# Editing an antibody Fv against a Rhizophagus ankyrin repeat protein

The target is an ankyrin repeat protein from Rhizophagus, possibly a single domain of it.

Target sequence (residues cited without a prefix): MSSLTKYVRKGDLSSLRNYLTTIPIEEARKIINTPDIHGDTLIHFAARSHKKNILSFLIEDMGGNAMAVNIHGNFTL

Starting Fv (heavy chain H: and light chain L:, each numbered sequentially): VH: EVQLVESGGGLVQPGGSLRLSCAASGFTISSYAMHWVRQAPGKGLEWVASINVSEGSTYYADSVKGRFTISADTSKNTAYLQMNSLRAEDTAVYYCARELRGGGGYFTGAFDYWGQGTLVTVSS VL: DIQMTQSPSSLSASVGDRVTITCRASQDTISLKAWYQQKPGKAPKLLIYSTRFLQSGVPSRFSGSRSGTDFTLTISSLQPEDFATYYCQQLDLYTMISTFGQGTKVEIK

Here is the predicted structure of the unmutated complex.
């Protein structure tokens, strides 16, 4: 988690993609959608950090839950 | 067993109105988004409208906005499409579809169960 | 609205062939992608949702992928029951408007 959160904050899509695509897809989807102790998922960190390419990867390619960031009109906050 | 059964199709003149029904069984529509998708004879699929039944939010394709209204009656477990100001280009088979819920109950934008469709013919 | 352009519009193939169908979105947006199979006189059947996830009961010879605005359905070894028309579909998460591609007819050679 902390390594993946670091990749998200740095905008390091290559490292994030490499990690998540080398493990079983069901496990990757669980990691992406499981909140931390503060209720934050990787998608929250990507949205908060304004990393559009990472947000797109997590949602469009990896089955991330778009409802986590109020997708209906605003991905920036 | 999940089933969707459309009804209410038929022959109608241009400018007329028609109400389609989608009776659901094997699940409760209040937990889902419901969609209408149409297919003109010999043509491809065209999304028409959606309703998030629990929240009441509705969305429409530009081609039908202002003329069609999607609604749901949870007590009858049924979705509806009210079609007004019908045009020849509205002639199609109309399918009702349920949006698949992903793990944890979230959107997928994909339709896992479809009815068999009901034919609407708009002709003079 | 997002236009979804499929290619090819039709193809002829033999049993055992690898078949690839591509769908291109007209705009770069965040959207959920799906693929459907439809046989004459029947409702569409969901194959793939969220770009790459296989719907329950769908054979593993079907797969999906994305590269930018291009979305691909692949059938690794075509079977007799796979001769059908295929549609891509997207849901634009900013507008909640959905669109379909125009379809690709896969015919026996």
């Amino acid at each position: 988690m902390s390594s993946l959160t670091k990749y998200v904050r740095k905008g390091d899509l290559s490292s994030l993609r490499n990690y998540l695509t080398t493990i079983p897809i069901e496990e990757a989807r669980k990691i992406i959608n499981t909140p931390d102790i503060h209720g934050d998922t990787l998608i929250h960190f990507a949205a908060r950090s304004h990393k559009k390419n990472i947000l797109s990867f997590l949602i469009e390619d990896m089955g991330g839950n778009a409802m986590a960031v109020n997708i209906h009109g605003n991905f920036t906050l | 067993e999940v089933q969707l059964v459309e009804s209410g199709g038929g022959l109608v003149q241009p400018g007329g109105s028609l109400r389609l029904s989608c009776a659901a069984s094997g699940f409760t529509i209040s937990s889902y988004a419901m969609h209408w998708v149409r297919q003109a004879p010999g043509k491809g699929l065209e999304w028409v409208a959606s309703i998030n039944v629990s929240e009441g939010s509705t969305y429409y394709a530009d081609s039908v906005k202002g003329r069609f209204t999607i609604s749901a009656d949870t007590s009858k477990n049924t979705a509806y499409l009210q079609m007004n100001s019908l045009r020849a280009e509205d002639t199609a088979v109309y399918y009702c579809a349920r949006e698949l819920r992903g793990g944890g109950g979230y959107f997928t934008g994909a339709f896992d169960y479809w009815g068999q469709g009901t034919l609407v013919t708009v002709s003079s | 609205d997002i236009q979804m352009t499929q290619s090819p519009s039709s193809l002829s193939a033999s049993v055992g062939d690898r078949v690839t169908i591509t769908c291109r979105a007209s705009q770069d947006t965040i959207s959920l992608k799906a693929w459907y199979q439809q046989k004459p006189g029947k409702a569409p059947k969901l194959l793939i949702y969220s770009t790459r996830f296989l719907q329950s009961g769908v054979p593993s010879r079907f797969s999906g992928s994305r590269s930018g605005t291009d979305f691909t359905l692949t059938i690794s070894s075509l079977q007799p029951e796979d001769f059908a028309t295929y549609y891509c579909q997207q849901l634009d998460l900013y507008t909640m408007i959905s669109t379909f591609g125009q379809g690709t007819k896969v015919e026996i050679k």

Every structure and binding outcome here comes from a prediction model, and none has been measured in an assay.

## The light-chain loops and CDR-H3

Q: Is the L:L32K, L:R52K mutant predicted to be the better binder?

A: No, it is predicted to be far worse, so the starting design stays. L:Leu32 in CDR-L1 grazes Ile59, while L:Arg52 in CDR-L2 lies lightly against Ile25, Asp61 and Met62. The mutant has no reliable modelled pose. A charge beside hydrophobic Ile59 may be costly, but either lysine could be responsible.

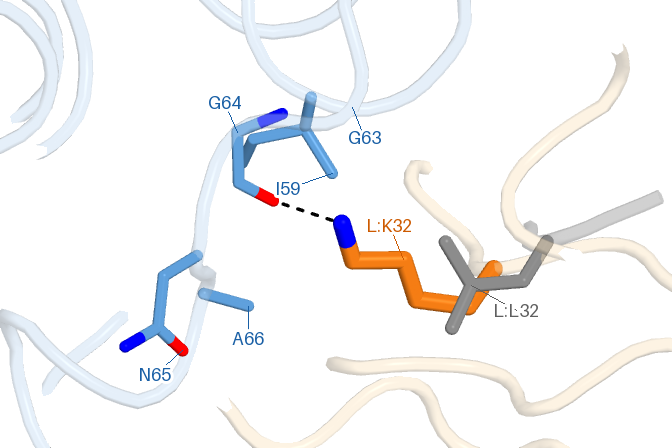
L:L32K near Ile59 and Gly63 to Ala66, with the old side chain gray, the new one orange and target residues blue, as in all close-ups. Here and below, any dashes link polar atoms that lie close in one sampled model; the text follows the consensus of the predictions, so the two can differ.

Q: Should I expect H:Y106I with L:S50N to boost binding?

A: Yes, a boost is predicted, and this becomes the best design so far. In CDR-H3, H:Tyr106 rests on Asn65, whereas H:Ile106 reaches Arg29 too, and neighbouring H:Phe107 gains a backbone hydrogen bond to Asn65. L:Asn50 in CDR-L2 adds a light touch on Gly63 to the serine's on Glu60. The compact isoleucine may let the heavy-chain loop sit closer.

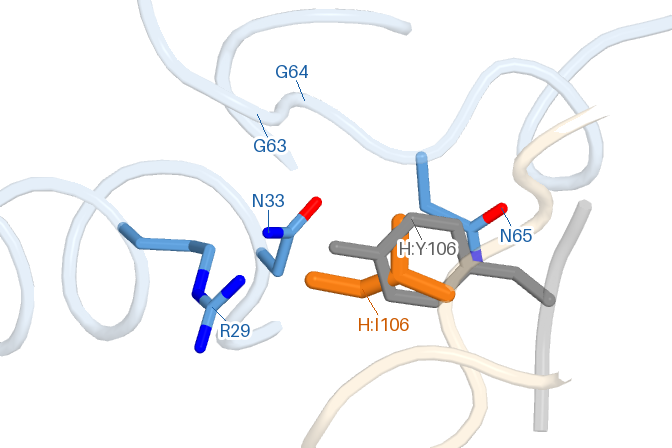
H:Y106I with Arg29, Asn33 and Asn65.

Q: What is the predicted effect of L:I30L with L:F53I on complex formation?

A: It is predicted to be strongly disfavoured, and both edits are dropped. L:Ile30 in CDR-L1 nestles among Lys52, Leu55, Ser56, Ile59, Glu60 and Phe75. L:Phe53 in CDR-L2 covers Ile25, Arg29, Met62 and Gly63. The mutant cannot be placed with confidence. Both replacements are hydrophobic, which suggests that shape matters at one or both sites.

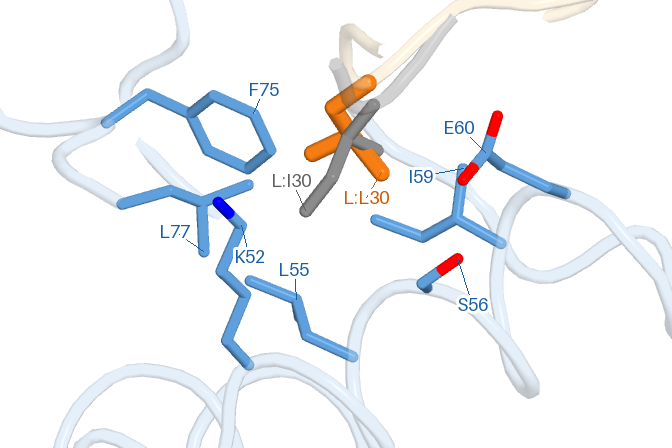
L:I30L among Leu55, Ser56, Ile59, Glu60 and Phe75.

Q: Do L:R52H and L:Y94W make a better binder?

A: No, the model predicts a worse one, and neither is kept. L:Arg52 hydrogen-bonds to the Asp61 backbone, while histidine only leans on that residue. In CDR-L3, L:Trp94 presses on Phe75, which the tyrosine merely brushed, but H:Phe107 loses its bond to Asn65. The added aromatic contact apparently does not repay what is lost.

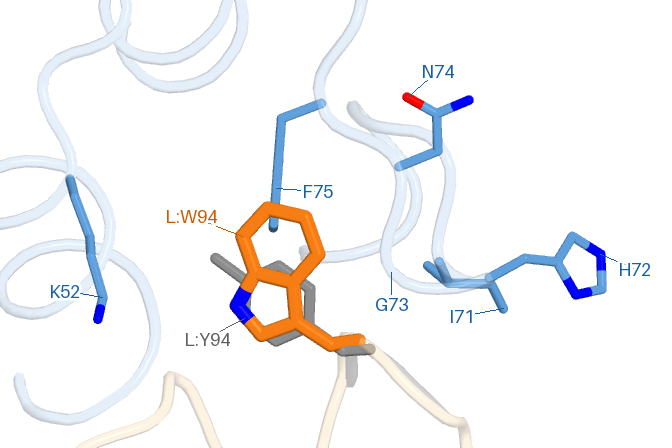
L:Y94W near Lys52 and Phe75.

Q: Is the predicted effect of L:T29S with L:R52Y on affinity enhancing, neutral or detrimental?

A: About neutral, so the best design so far stands. Serine, like threonine, only skims Glu60 from CDR-L1. L:Tyr52 trades the arginine's hydrogen bond for packing on Asp61. H:Ile106 loses Arg29, L:Phe53 loses Ile25, and L:Thr51 loses its bond to the Glu60 backbone. The contacts do not explain why this costs so little.

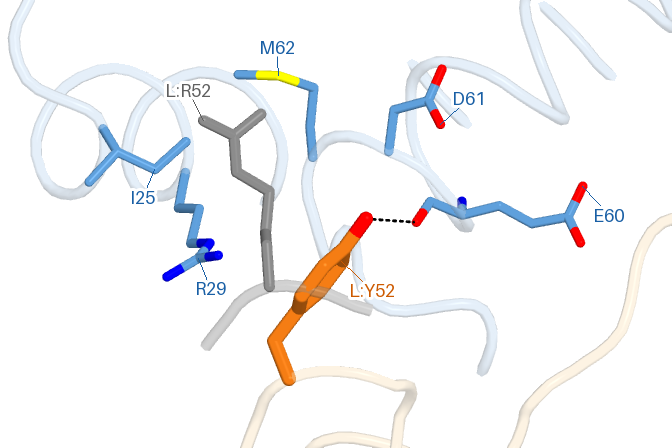
L:R52Y with Ile25, Asp61 and Met62.

## Around Arg29 and Glu60

Q: How would you characterise the binding outcome of L:D28S with L:Y49E?

A: Binding is predicted to improve, and both edits carry forward. Neither L:Asp28 nor L:Ser28 in CDR-L1 makes steady contact. In the framework, L:Tyr49 hardly meets Arg29, but L:Glu49 forms a salt bridge with it, and L:Asn50 gains a hydrogen bond to the Ile59 backbone. The charge pair is the likeliest explanation, though removing the aspartate may contribute.

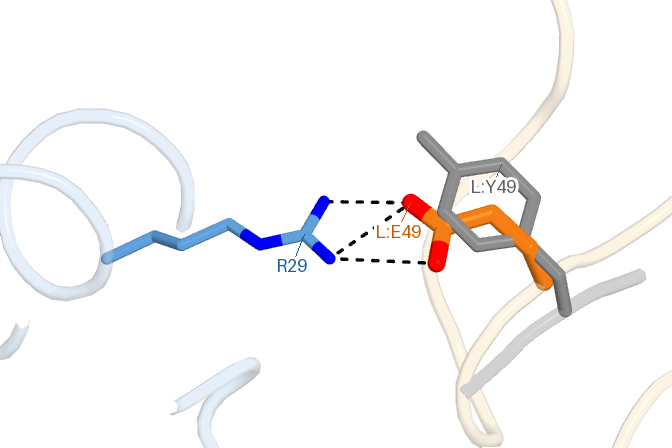
L:Y49E with Arg29.

Q: Is the L:S31Y, L:R52N mutant predicted to bind better?

A: No, far worse, and it is set aside. L:Ser31 in CDR-L1 makes a backbone hydrogen bond to Glu60, while L:Arg52 lies on Ile25 and bonds to the Asp61 backbone. No dependable pose emerges for the mutant. Tyrosine may crowd its site, or asparagine may be too short to stand in for arginine.

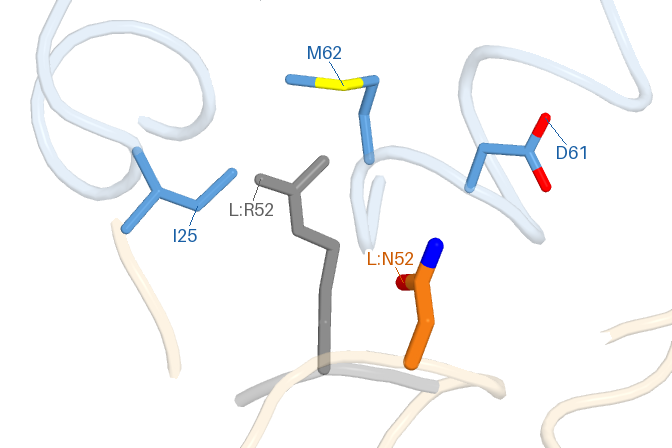
L:R52N with Ile25, Asp61 and Met62.

Q: Should I expect stronger binding from H:G105Y with L:S31Y?

A: No, expect a steep decline, so neither is adopted. H:Gly105 in CDR-H3 grazes Asn65, and H:Tyr105 makes a backbone hydrogen bond to it. L:Tyr31 keeps the backbone bond to Glu60, yet the binder shifts on the target. Large rings in place of two small residues may prevent the earlier fit.

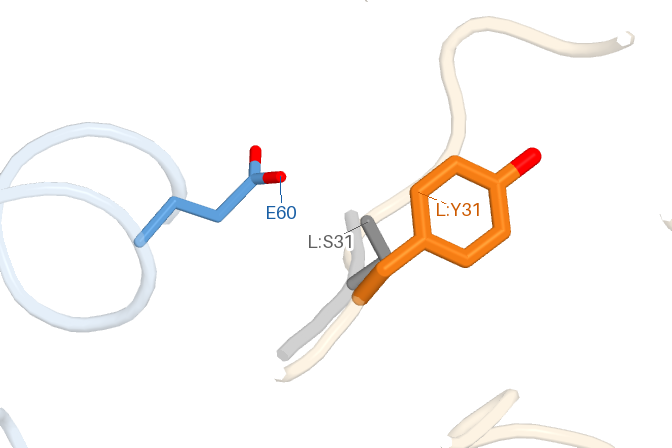
L:S31Y with Glu60.

Q: What do you predict for complex formation with L:N50T and L:T51S?

A: It is predicted to be roughly unaffected, and the best design so far stays. L:Thr50 gives up the bond to the Ile59 backbone for faint contacts with Arg29, Ile59, Glu60 and Gly63. L:Ser51 preserves the threonine's hydrogen bond to the Glu60 backbone. Small polar residues seem fairly interchangeable in this part of CDR-L2.

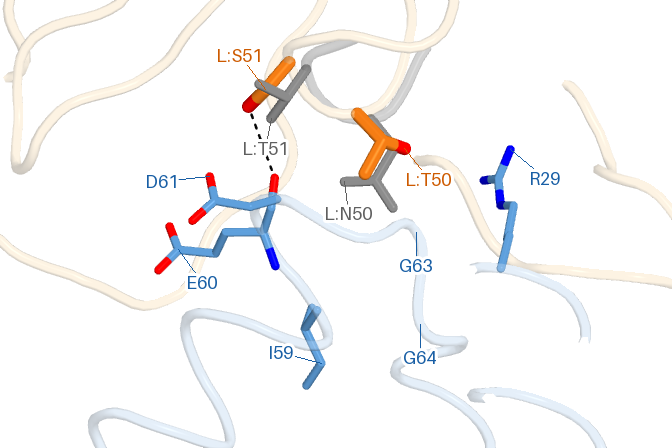
L:N50T and L:T51S with Arg29, Ile59, Glu60 and Gly63.

Q: Do H:T108R and L:T51V improve this binder?

A: No, they are predicted to make it much worse and are discarded. H:Thr108 in CDR-H3 has no steady contact, whereas H:Arg108 lies against Arg29, positive beside positive. L:Val51 lacks the hydroxyl and loses the bond to Glu60. H:Ile106 also leaves Arg29, H:Phe107 loses its Asn65 bond, and L:Ile30 leaves Leu55. Repulsion and the missing hydroxyl could both contribute.

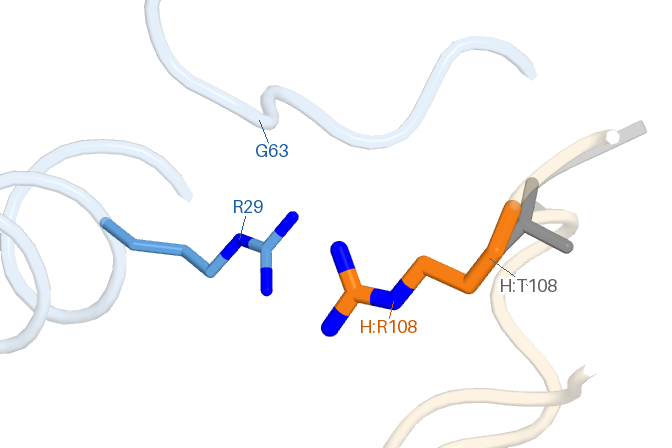
H:T108R with Arg29 and Gly63.

## CDR-L3 and the neighbouring loops

Q: How would you classify the predicted effect of L:S31K with L:L93S on affinity?

A: Strongly detrimental, so neither edit is kept. L:Lys31 retains the backbone bond to Glu60, but the pose moves and L:Lys33 loses its salt bridge to that glutamate. L:Leu93 in CDR-L3 rests on Ala66 and Phe75, while serine only brushes Ala66, Met67 and Asn70. Crowding in CDR-L1, lost hydrophobic packing or both may be at work.

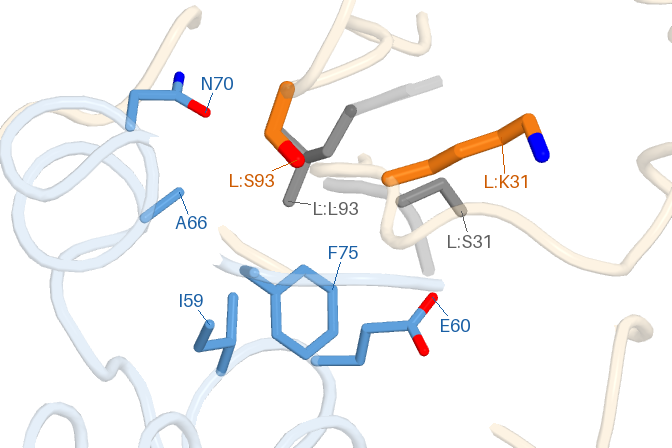
L:L93S and L:S31K with Glu60, Ala66, Asn70 and Phe75.

Q: What binding outcome follows from L:L93V with L:M96R?

A: Improved binding is predicted, making this the best design so far. L:Val93 keeps the leucine's contact with Ala66 and exchanges Phe75 for Leu77. Also in CDR-L3, L:Met96 has no steady partner, but L:Arg96 lies along Met67. Arginine's long carbon chain can pack against methionine, so the gain may come from better coverage of the target's hydrophobic loop residues.

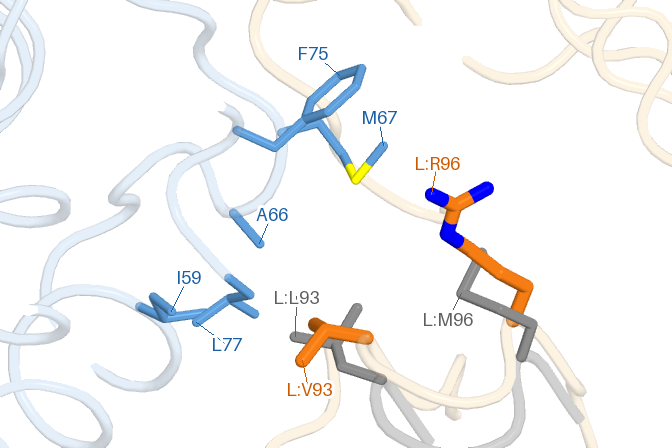
L:L93V and L:M96R with Ala66, Met67, Phe75 and Leu77.

Q: Is the H:T108K, L:L32V mutant predicted to be the better binder?

A: No, it is predicted to be worse and is not retained. H:Thr108 now grazes Arg29, and lysine brings a like charge close to it. L:Val32 touches Ile59 as lightly as leucine does. H:Ile106 loses a contact with Asn33, and H:Phe107 its bond to Asn65. As with H:Arg108, repulsion may be unsettling CDR-H3.

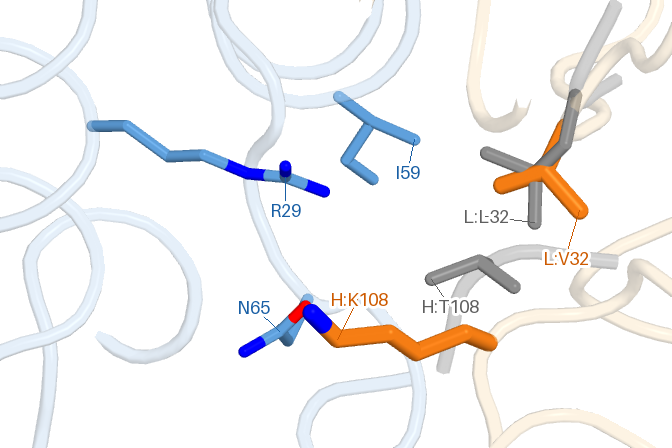
H:T108K and L:L32V with Arg29, Ile59 and Asn65.

Q: Should I expect L:R52I with L:R96N to boost binding?

A: No, expect a large decline, and both arginines stay. L:Ile52 still meets Ile25 but loses the hydrogen bond to the Asp61 backbone. L:Asn96 bonds to Asn70 instead of packing on Met67. Since L:Tyr52 was tolerated without the Asp61 bond, that loss alone seems insufficient, and leaving Met67 may matter.

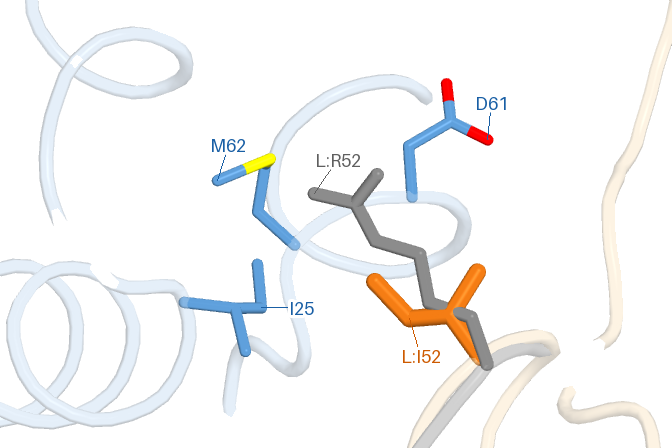
L:R52I with Ile25, Asp61 and Met62.

## The surface from Ile25 to Met67

Q: How are L:T29V and L:F53R predicted to affect complex formation?

A: It is predicted to be heavily disfavoured, so both are dropped. L:Val29 skims Glu60 just as threonine does. L:Phe53 spans Ile25, Glu26, Arg29, Met62 and Gly63. Arginine keeps Ile25 and Arg29 and bonds to the Met62 backbone, but puts its charge beside Arg29. H:Ile106 loses Asn33, H:Phe107 its Asn65 bond, and L:Arg52 loses Ile25. This patch probably prefers a broad, uncharged ring.

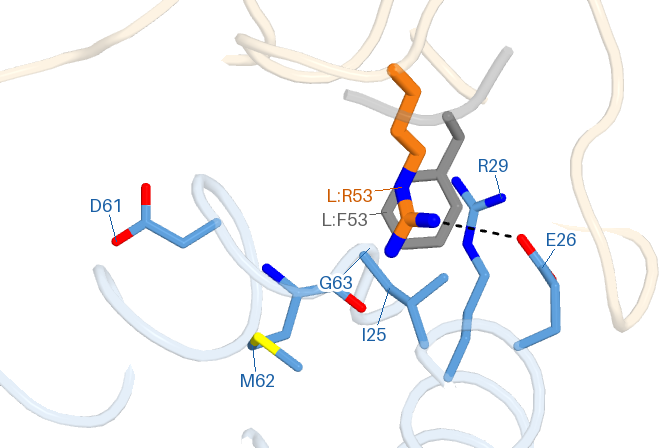
L:F53R with Ile25, Glu26, Arg29, Met62 and Gly63.

Q: Do L:S31Y and L:E49Y make a better binder?

A: No, a far worse one is predicted, and the best design so far holds. L:Tyr31 keeps the backbone bond to Glu60. L:Tyr49 replaces the Arg29 salt bridge with a hydrogen bond. L:Asn50 swaps its Ile59 bond for packing on Gly63, and L:Phe53 loses Glu26. The missing charge pair plausibly hurts, and every mutant enlarging L:Ser31 has fared badly, though always alongside another edit.

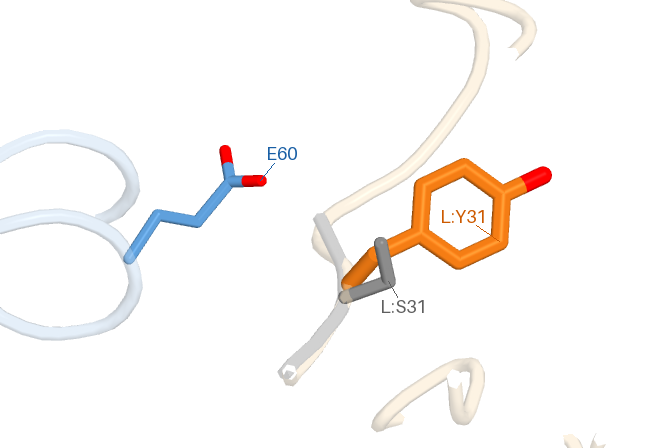
L:S31Y beside Glu60.

Q: Are H:G102A and L:R96K together predicted to be enhancing, neutral or detrimental for affinity?

A: Enhancing, and both join the best design so far. H:Gly102 in CDR-H3 has no steady contact, while alanine just reaches Arg29. L:Lys96 lies on Met67 as arginine did. Alanine might stiffen a glycine-rich loop, but such small contact changes do not explain the gain.

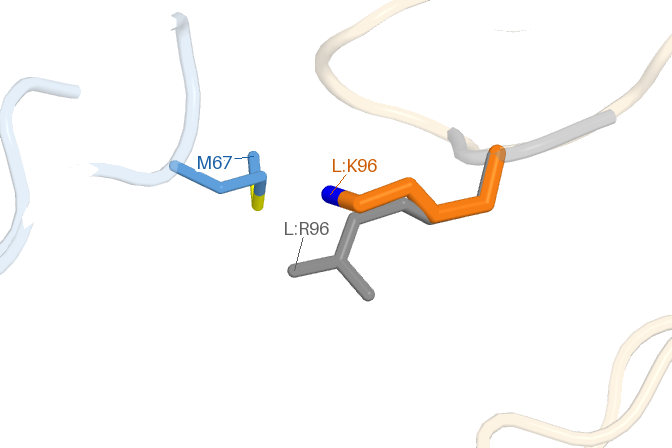
L:R96K with Met67.

Q: How would you characterise the binding outcome of L:F53G with L:Y94S?

A: Binding is predicted to be severely impaired, and neither edit is kept. L:Gly53 loses the ring's whole patch from Ile25 to Gly63, and L:Ser94 loses the tyrosine's hold on Leu77. L:Val93 also leaves Leu77, and H:Phe107 loses its Asn65 bond. L:Asn50 gains hydrogen bonds to the Glu60 and Gly63 backbones, but these apparently cannot replace the aromatic packing.

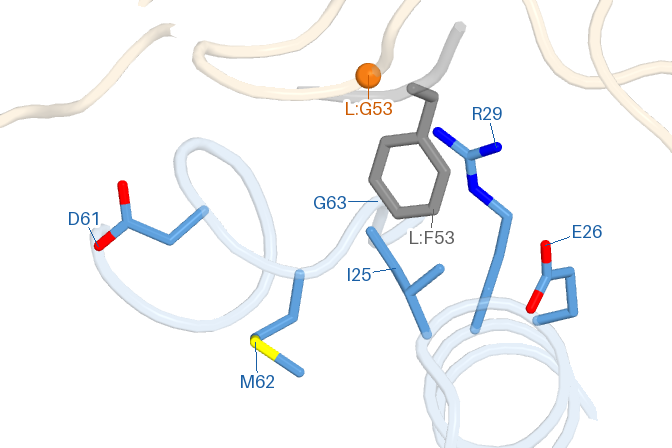
L:F53G with Ile25, Glu26, Arg29, Met62 and Gly63.

## What this target wants from a binder

The best design overall carries H:G102A, H:Y106I, L:D28S, L:Y49E, L:S50N, L:L93V and L:M96K. It is predicted to bind far better than the start, with a confidently modelled interface.

Final design: VH: EVQLVESGGGLVQPGGSLRLSCAASGFTISSYAMHWVRQAPGKGLEWVASINVSEGSTYYADSVKGRFTISADTSKNTAYLQMNSLRAEDTAVYYCARELRAGGGIFTGAFDYWGQGTLVTVSS VL: DIQMTQSPSSLSASVGDRVTITCRASQSTISLKAWYQQKPGKAPKLLIENTRFLQSGVPSRFSGSRSGTDFTLTISSLQPEDFATYYCQQLDVYTKISTFGQGTKVEIK

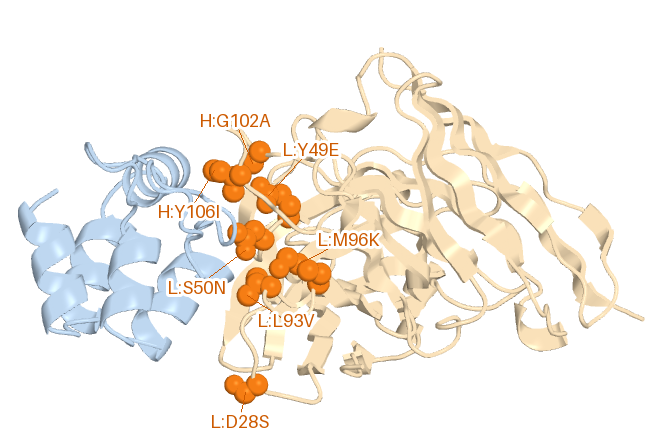
The final complex, with the target pale blue, the binder pale orange and side chains that differ from the start as orange spheres.

Because the edits came in pairs, preferences at single positions are inferences. On the helix bearing Glu60, the predictions favor L:Ile30 against Leu55, Ser56 and Ile59, a small residue at L:31, and small polar residues at L:50 and L:51. They retain positive partners for the acids: L:Lys33 for Glu60, and framework L:Arg66, never edited, for Glu60 and Asp61.

Around Arg29, they favor an acid at L:49, the ring of L:Phe53 and a compact hydrophobe at H:106. Nearby, L:52 accepts arginine or tyrosine. On the target's loops, they favor H:Phe107 at Asn65 and Met67, a long side chain such as lysine at L:96 on Met67, and L:Val93 and L:Tyr94 over Leu77.

The predictions argue against positive charge near Arg29 from H:108 or L:53, bulk at L:31, and trading the hydrophobic packing of L:53, L:93 or L:94 for glycine or serine, even when new hydrogen bonds appear elsewhere.